# Mutating a minibinder against fatty-acid oxidation protein subunit alpha

The target is fatty-acid oxidation protein subunit alpha from Cyanobacteriota.

Target sequence: MEELNYSEIVRKIVKENYQYHTQDSQYETQLILDSERNHYLLISLRWQKEKQDYGCSIHVDIKDGKIWIQQDFTEQGIAQQLLNLGVPKSDIVLAFRSPFVRQFSDFSVN

Starting binder: MKKKLKKLFKKLYKVLGKGIASEKQRKKARKLYKKIYKAIGMKDDDAKAEAENLVKPSPFPKRQAKFLTKLAKALQKGILAKLAQ

Computed backbone of the complex, before any changes:
Amino acid sequence: MEELNYSEIVRKIVKENYQYHTQDSQYETQLILDSERNHYLLISLRWQKEKQDYGCSIHVDIKDGKIWIQQDFTEQGIAQQLLNLGVPKSDIVLAFRSPFVRQFSDFSVN
Amino acid sequence: MKKKLKKLFKKLYKVLGKGIASEKQRKKARKLYKKIYKAIGMKDDDAKAEAENLVKPSPFPKRQAKFLTKLAKALQKGILAKLAQ
Repeated sequence: MEELNYSEIVRKIVKENYQYHTQDSQYETQLILDSERNHYLLISLRWQKEKQDYGCSIHVDIKDGKIWIQQDFTEQGIAQQLLNLGVPKSDIVLAFRSPFVRQFSDFSVN
Repeated sequence: MKKKLKKLFKKLYKVLGKGIASEKQRKKARKLYKKIYKAIGMKDDDAKAEAENLVKPSPFPKRQAKFLTKLAKALQKGILAKLAQ
């Protein structure tokens, strides 16, 4: 019987998405994997003439035994990627939604 | 209420399908999201804030639009499930 390690699952997802972003040479993409505080981010940067183009495509936290999706600009969706790796819906929070809107999903409100 | 929500989501899918790279396109999406949120019980100010946070400017507008489309389909399904009990 396999026990789920949420830190390893989240790290895997973010690293896989990092690989797709590095295939796009227009951006410098930064992989931030803080396993000590459980913050996992993918940040993209570039200068376009005299303006910095900055964006976060992925921000996931692990807290209170659940995976909180704070930002998700992936095509597949982080929640679906978590489900594919065996994370139950009850351990996933769509944190980019207010608690009111979260009630309209099968995911956890908190 | 179901017919009103179906029409709003149909319009939202069209707007998202055209993209949200410009402020004009994002404004259209936010208006539709706000109407949906109000229809399901959010107060005007809360619905506006939710829509603004969801449809914010991004350097990845194509990825954002695809994600928002999938998210809107899931939201529509969840609303229908809640109304059915």

Every structure and outcome here is a computed prediction, with no laboratory measurement behind it.

## The binder's helices and connecting loops

The first mutant is Y37F/S58Y. Binder Y37, in helix 2, hydrogen-bonds to target R97 and touches V101, while loop residue S58 rests against target F73. The modelled interface is essentially unchanged, so the starting design remains the incumbent, the best so far. F37 loses the hydrogen bond, but Y58 makes one to the backbone of target C56 and contacts G55 and F73. Loss and gain may cancel.

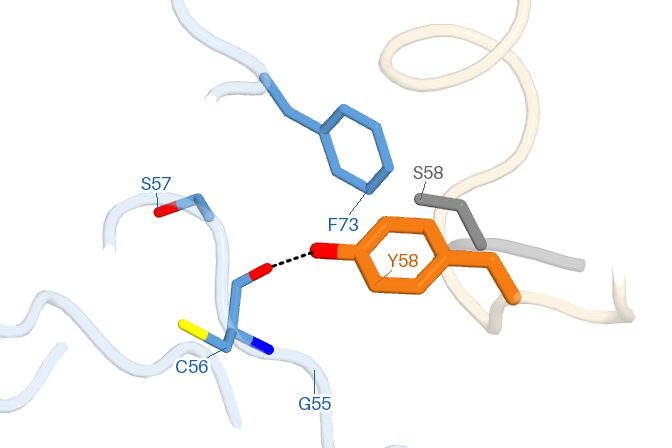
S58Y beside target G55, C56 and F73, with the old side chain gray, the new one orange and target residues blue. Only one of the repeated predictions is pictured each time, with dashes for its possible hydrogen bonds; the discussion ignores those that don't recur across predictions.

E50D/K70R alters a helix 3 glutamate that hydrogen-bonds to target S98 and touches V101, and a helix 4 lysine bonded to the backbone of target E75. The modelled interface improves, and both mutations enter the incumbent. D50 still bonds to target S98. R70 forms a salt bridge with target D72 and bonds to the backbone of D72 and T74, suggesting that arginine's several hydrogen-bond donors suit this loop.

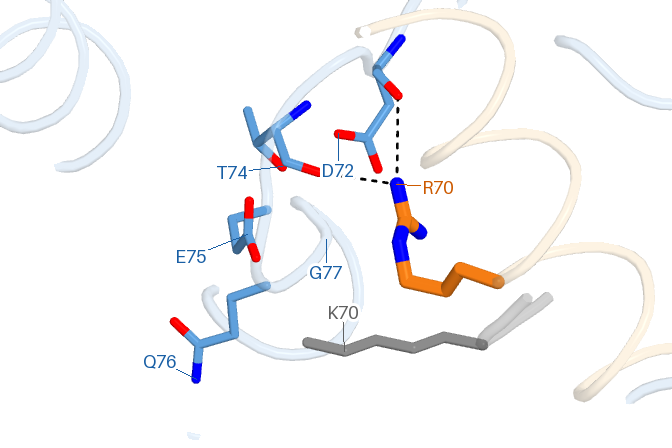
K70R with the target loop from D72 to G77.

G41F/M42F changes the loop after helix 2, where G41 grazes target F100 and M42 contacts target F100 and V101. The mutant comes out far behind in the prediction. F41 reaches target F100 and F104, but binder I40 loses both, F42 finds no stable partner, and D50 releases target S98. Two adjacent rings probably displace existing packing.

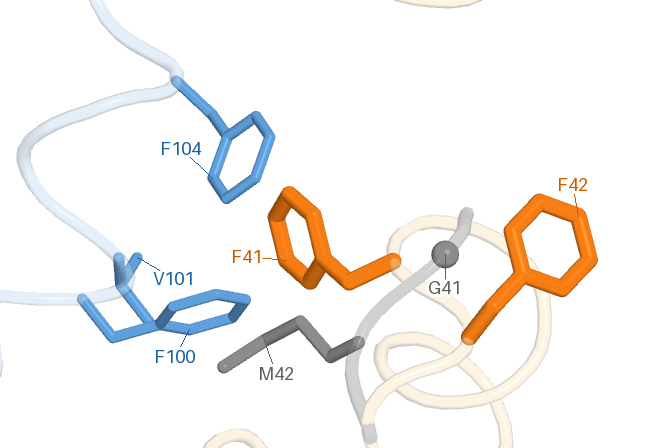
G41F/M42F near target F100, V101 and F104, with the old binder overlaid on the new pose.

M42R/L71D replaces that same methionine along with helix 4's L71, which touches target F96 and bonds through its backbone to target R97. This mutant is predicted to bind much more tightly and becomes the incumbent. R42 still contacts target F100, while D71 stays against target F96 and forms a salt bridge with R97. Binder R70 also gains target Q76 and G77. The new charge pair is a plausible cause, though neither mutation is tested alone.

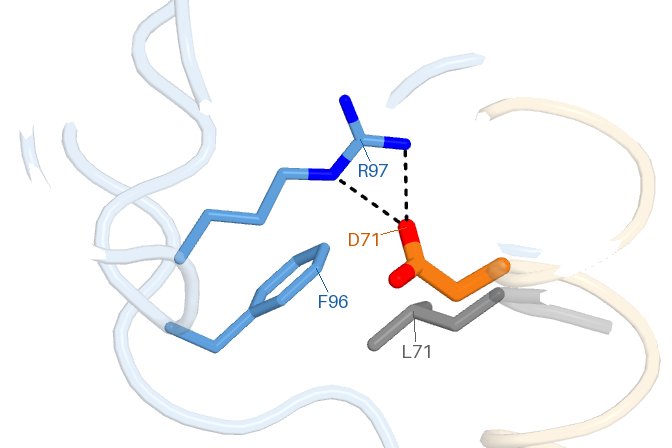
L71D beside target F96 and R97.

## Helix 4 and the surface around target R97

F67P/D71E lengthens that aspartate and removes a helix 4 ring lying against target D72, F73 and F96. The modelled interface deteriorates, and the pair is dropped. E71 preserves the salt bridge, but P67 reaches only target F73. Lost aromatic packing, proline's strain on the helix or the longer acid could each be responsible.

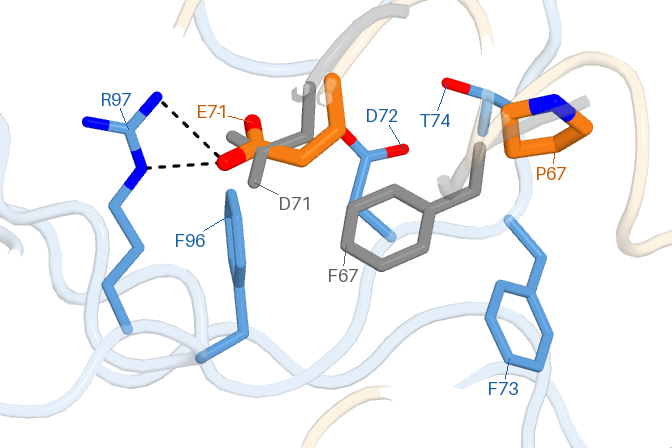
F67P/D71E with target D72, F73, F96 and R97.

F67M/D71W revisits the same two residues, both in contact with target F96. The pair is predicted to be very harmful. M67 retains only target F73, while W71 spreads across target A79, L94, F96, R97 and F107 without a salt bridge. Binder R70 also loses part of its hold. Broader hydrophobic contact apparently cannot repay these losses.

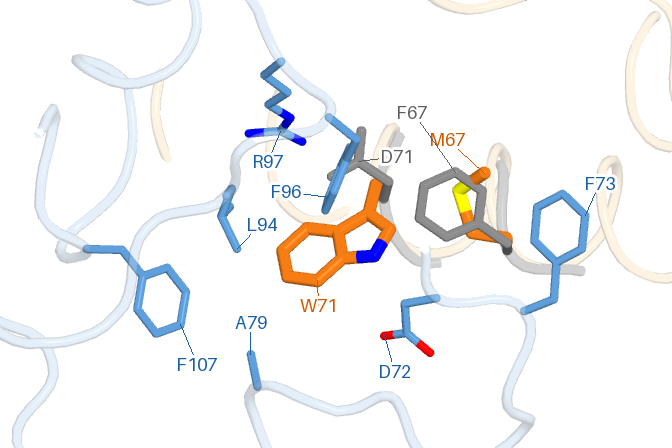
F67M/D71W among target F73, A79, L94, F96, R97 and F107.

L54E/D71A puts an acid at helix 3's L54, which only brushes target F96, and removes the one paired with target R97. Predicted binding is weaker, so the incumbent stays. E54 takes over the salt bridge, and A71 bonds to target R97 through its backbone but leaves F96. The relocated charge may be only a partial substitute.

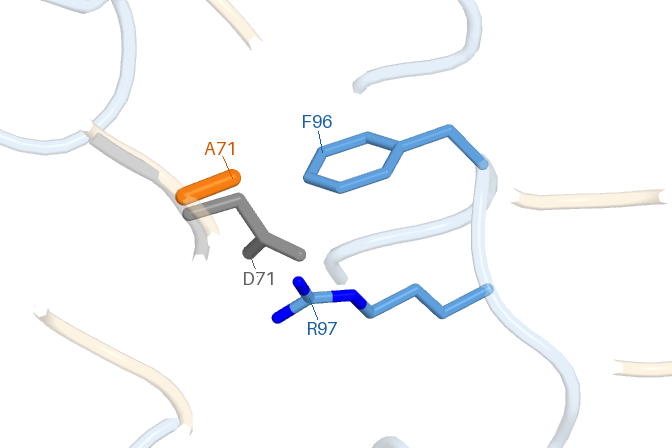
D71A beside target F96 and R97.

Farther along helix 4, L75E/K82W changes a leucine nestled against target R97, V101 and F104, and a lysine touching target F104. The mutant comes out behind in the prediction. W82 maintains contact with target F104, whereas E75 loses it. A carboxylate is probably a poor match for this largely nonpolar patch.

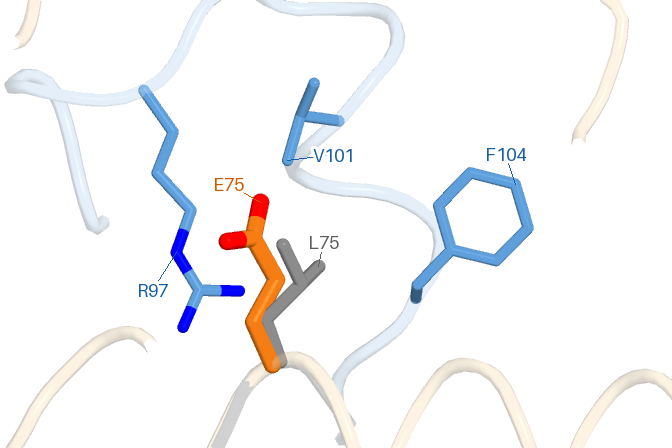
L75E with target R97, V101 and F104.

D71F/G78H replaces the partner of target R97 and a helix 4 glycine that skims target F104. The modelled interface deteriorates sharply. H78 gains target F104 and S105, and F71 lies against target F96 and R97, but a neutral ring cannot form the salt bridge. That loss is a likely cause, although the histidine may contribute.

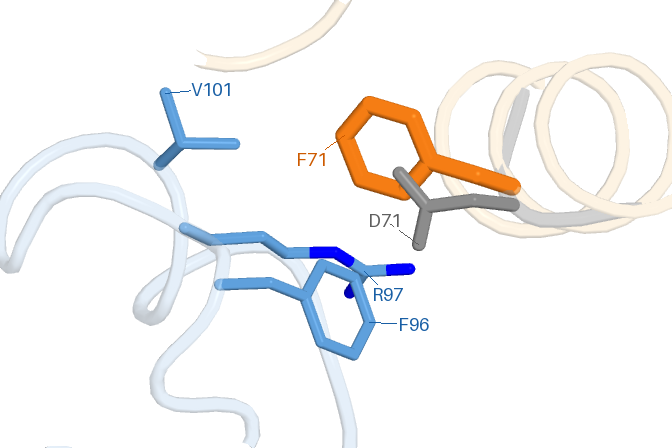
D71F near target F96, R97 and V101.

## Around target S98, F104 and F73

D50I/F67Y changes the aspartate bonded to target S98 and the ring contacting target D72, F73 and F96. This mutant is predicted to bind far more weakly. Y67 keeps the same neighbours, while I50 loses the hydrogen bond and scarcely reaches target S98. The missing polar contact may explain the drop, but the added hydroxyl could also carry a cost.

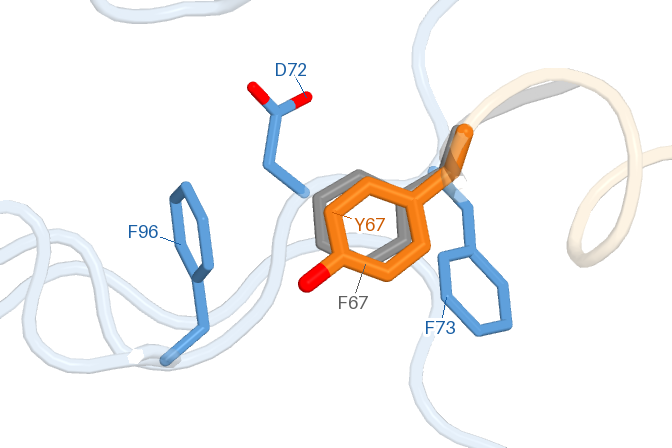
F67Y against target D72, F73 and F96.

I40M/K82F alters two residues touching target F104, with helix 2's I40 also meeting target F100. The pair is predicted to be harmless but brings no clear gain, and is not kept. Both replacements retain their partners, suggesting that these target rings accept differently shaped nonpolar surfaces.

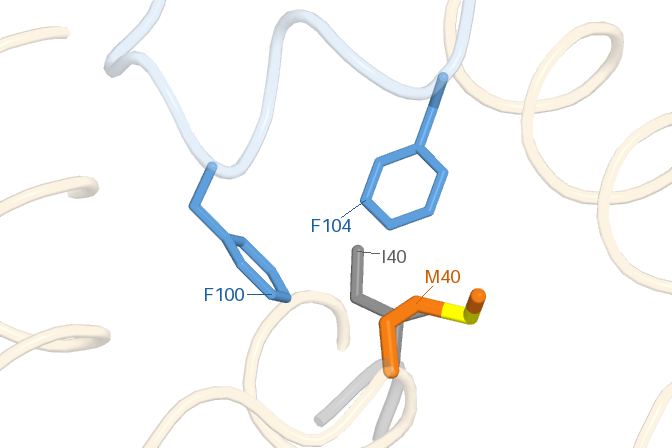
I40M beside target F100 and F104.

Q64D/D71F puts an acid at helix 4's Q64, which touches target F73, and exchanges the acid facing target R97 for a ring. In the prediction it falls far behind. D64 still meets target F73, but binder F60 loses that contact, and F71 makes no salt bridge. A second large drop with D71F strengthens the case for charge at this position.

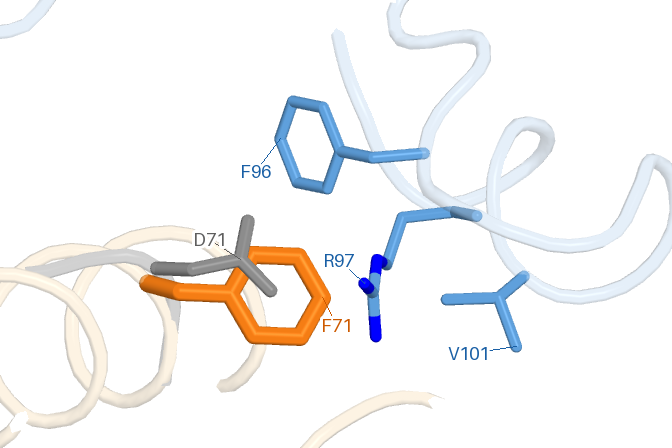
D71F with target F96, R97 and V101.

D50E/R63A restores glutamate opposite target S98 and trims helix 4's R63, which hydrogen-bonds to target H21, pairs with D24 and touches F73. The modelled interface holds level, leaving the incumbent in place. E50 bonds to target S98 and regains V101, while A63 keeps only target F73. Either the arginine's polar contacts matter little or gains elsewhere offset them.

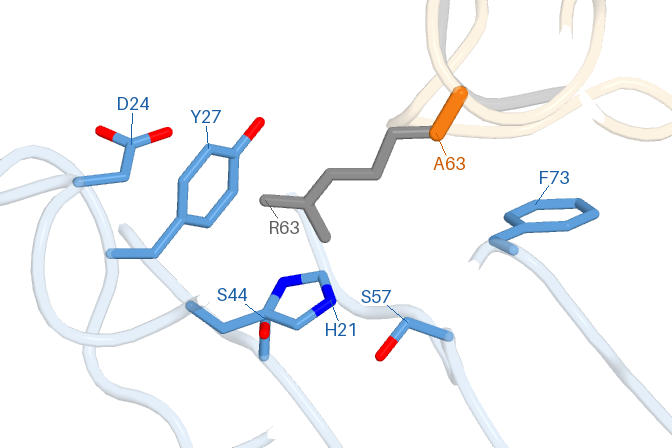
R63A among target H21, D24, Y27 and F73.

Q64M/L75V changes the glutamine beside target F73 and the leucine against target R97, V101 and F104. Predicted binding is about the same, and neither mutation is carried forward. M64 retains its partner, while V75 loses target F104. Since L75E loses that contact too, the earlier setback more likely reflects its charge or the accompanying K82W.

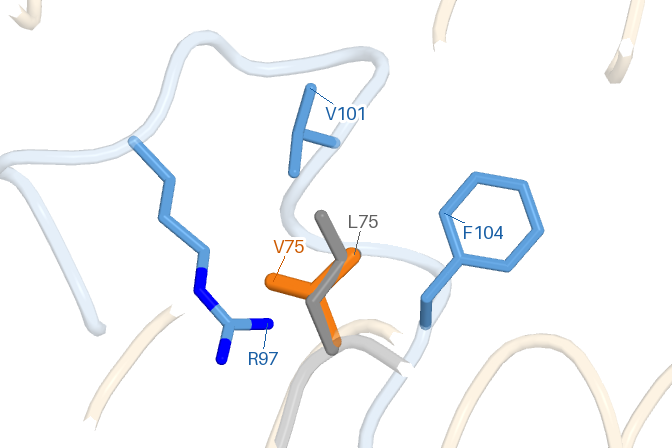
L75V near target R97, V101 and F104.

Y37M/Q64G removes a ring resting on target V101 and the side chain next to target F73. Together they are predicted to be harmful. Both new residues hardly reach those partners, and binder R63 also slips off target F73. Thinner packing is a likely reason, and glycine may loosen helix 4.

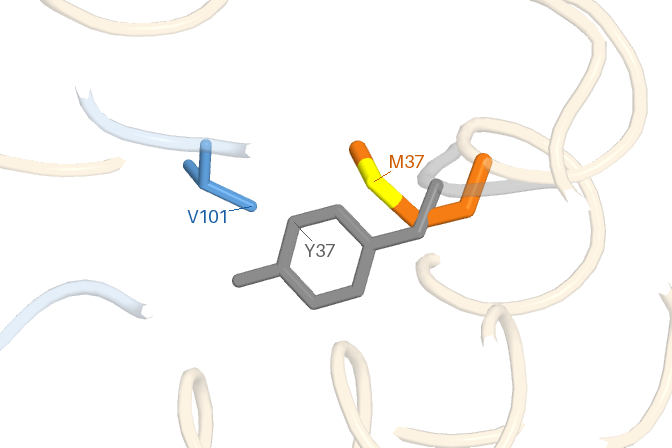
Y37M beside target V101.

## The charged side chains of helix 4

K66E/D71Q reverses the charge of a lysine paired with target E75 and neutralizes the aspartate paired with target R97. The modelled interface deteriorates greatly. Both salt bridges disappear: E66 has no lasting contact and may be repelled by target E75, while Q71 touches only target F96. Binder Y37 and D50 pick up target R97, apparently without making up the difference.

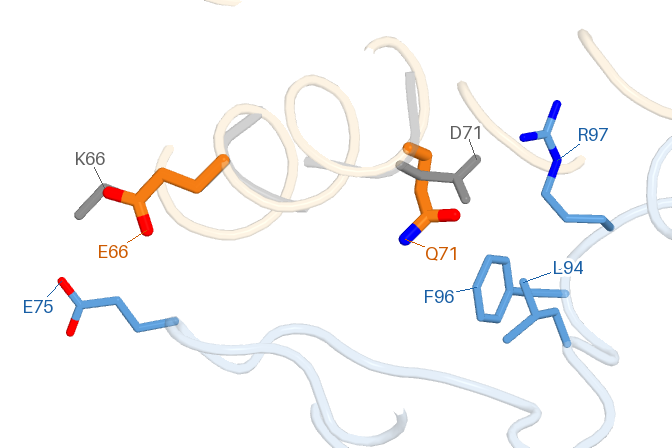
K66E/D71Q with target E75, F96 and R97.

## What this target wants from a binder

The best design carries M42R/E50D/K70R/L71D. Its interface is confidently modelled, and it is predicted to bind much more tightly than the start.

Final binder: MKKKLKKLFKKLYKVLGKGIASEKQRKKARKLYKKIYKAIGRKDDDAKADAENLVKPSPFPKRQAKFLTRDAKALQKGILAKLAQ

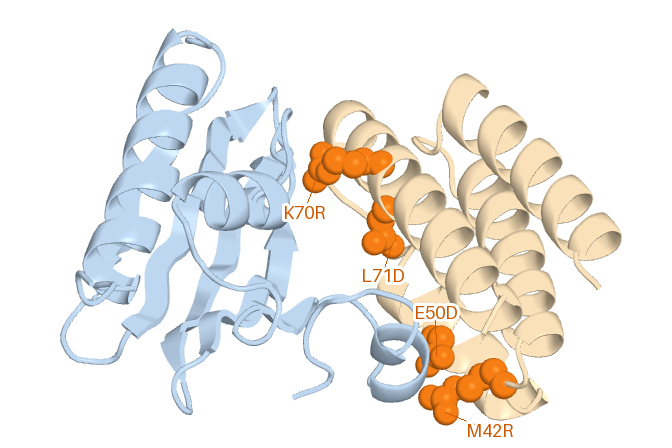
The final complex, with the target pale blue, the binder pale orange and side chains that differ from the start as orange spheres.

The predictions favor a helix 4 that matches the target's charges: aspartate at 71 for target R97, arginine at 70 for target D72 and the nearby backbone, and probably lysine at 66 for target E75. Every mutant that replaces D71 falls behind, although each carries a second mutation, so individual roles remain inferences.

Around these charges, they favor phenylalanine at binder position 67 against target F73 and F96, nonpolar side chains at 40 and 75 for the patch formed by target F100, V101 and F104, and a ring at binder position 37. Position 50 appears to accept either acid as a hydrogen-bond partner for target S98. Binder positions 63, 64 and 82 tolerate some substitutions.

The predictions argue against proline or new glycine in helix 4, an acid at 66 or 75, and paired rings at 41 and 42. Above all, they disfavor trading the charge at 71 for aromatic bulk, even when the larger residue touches more of the target.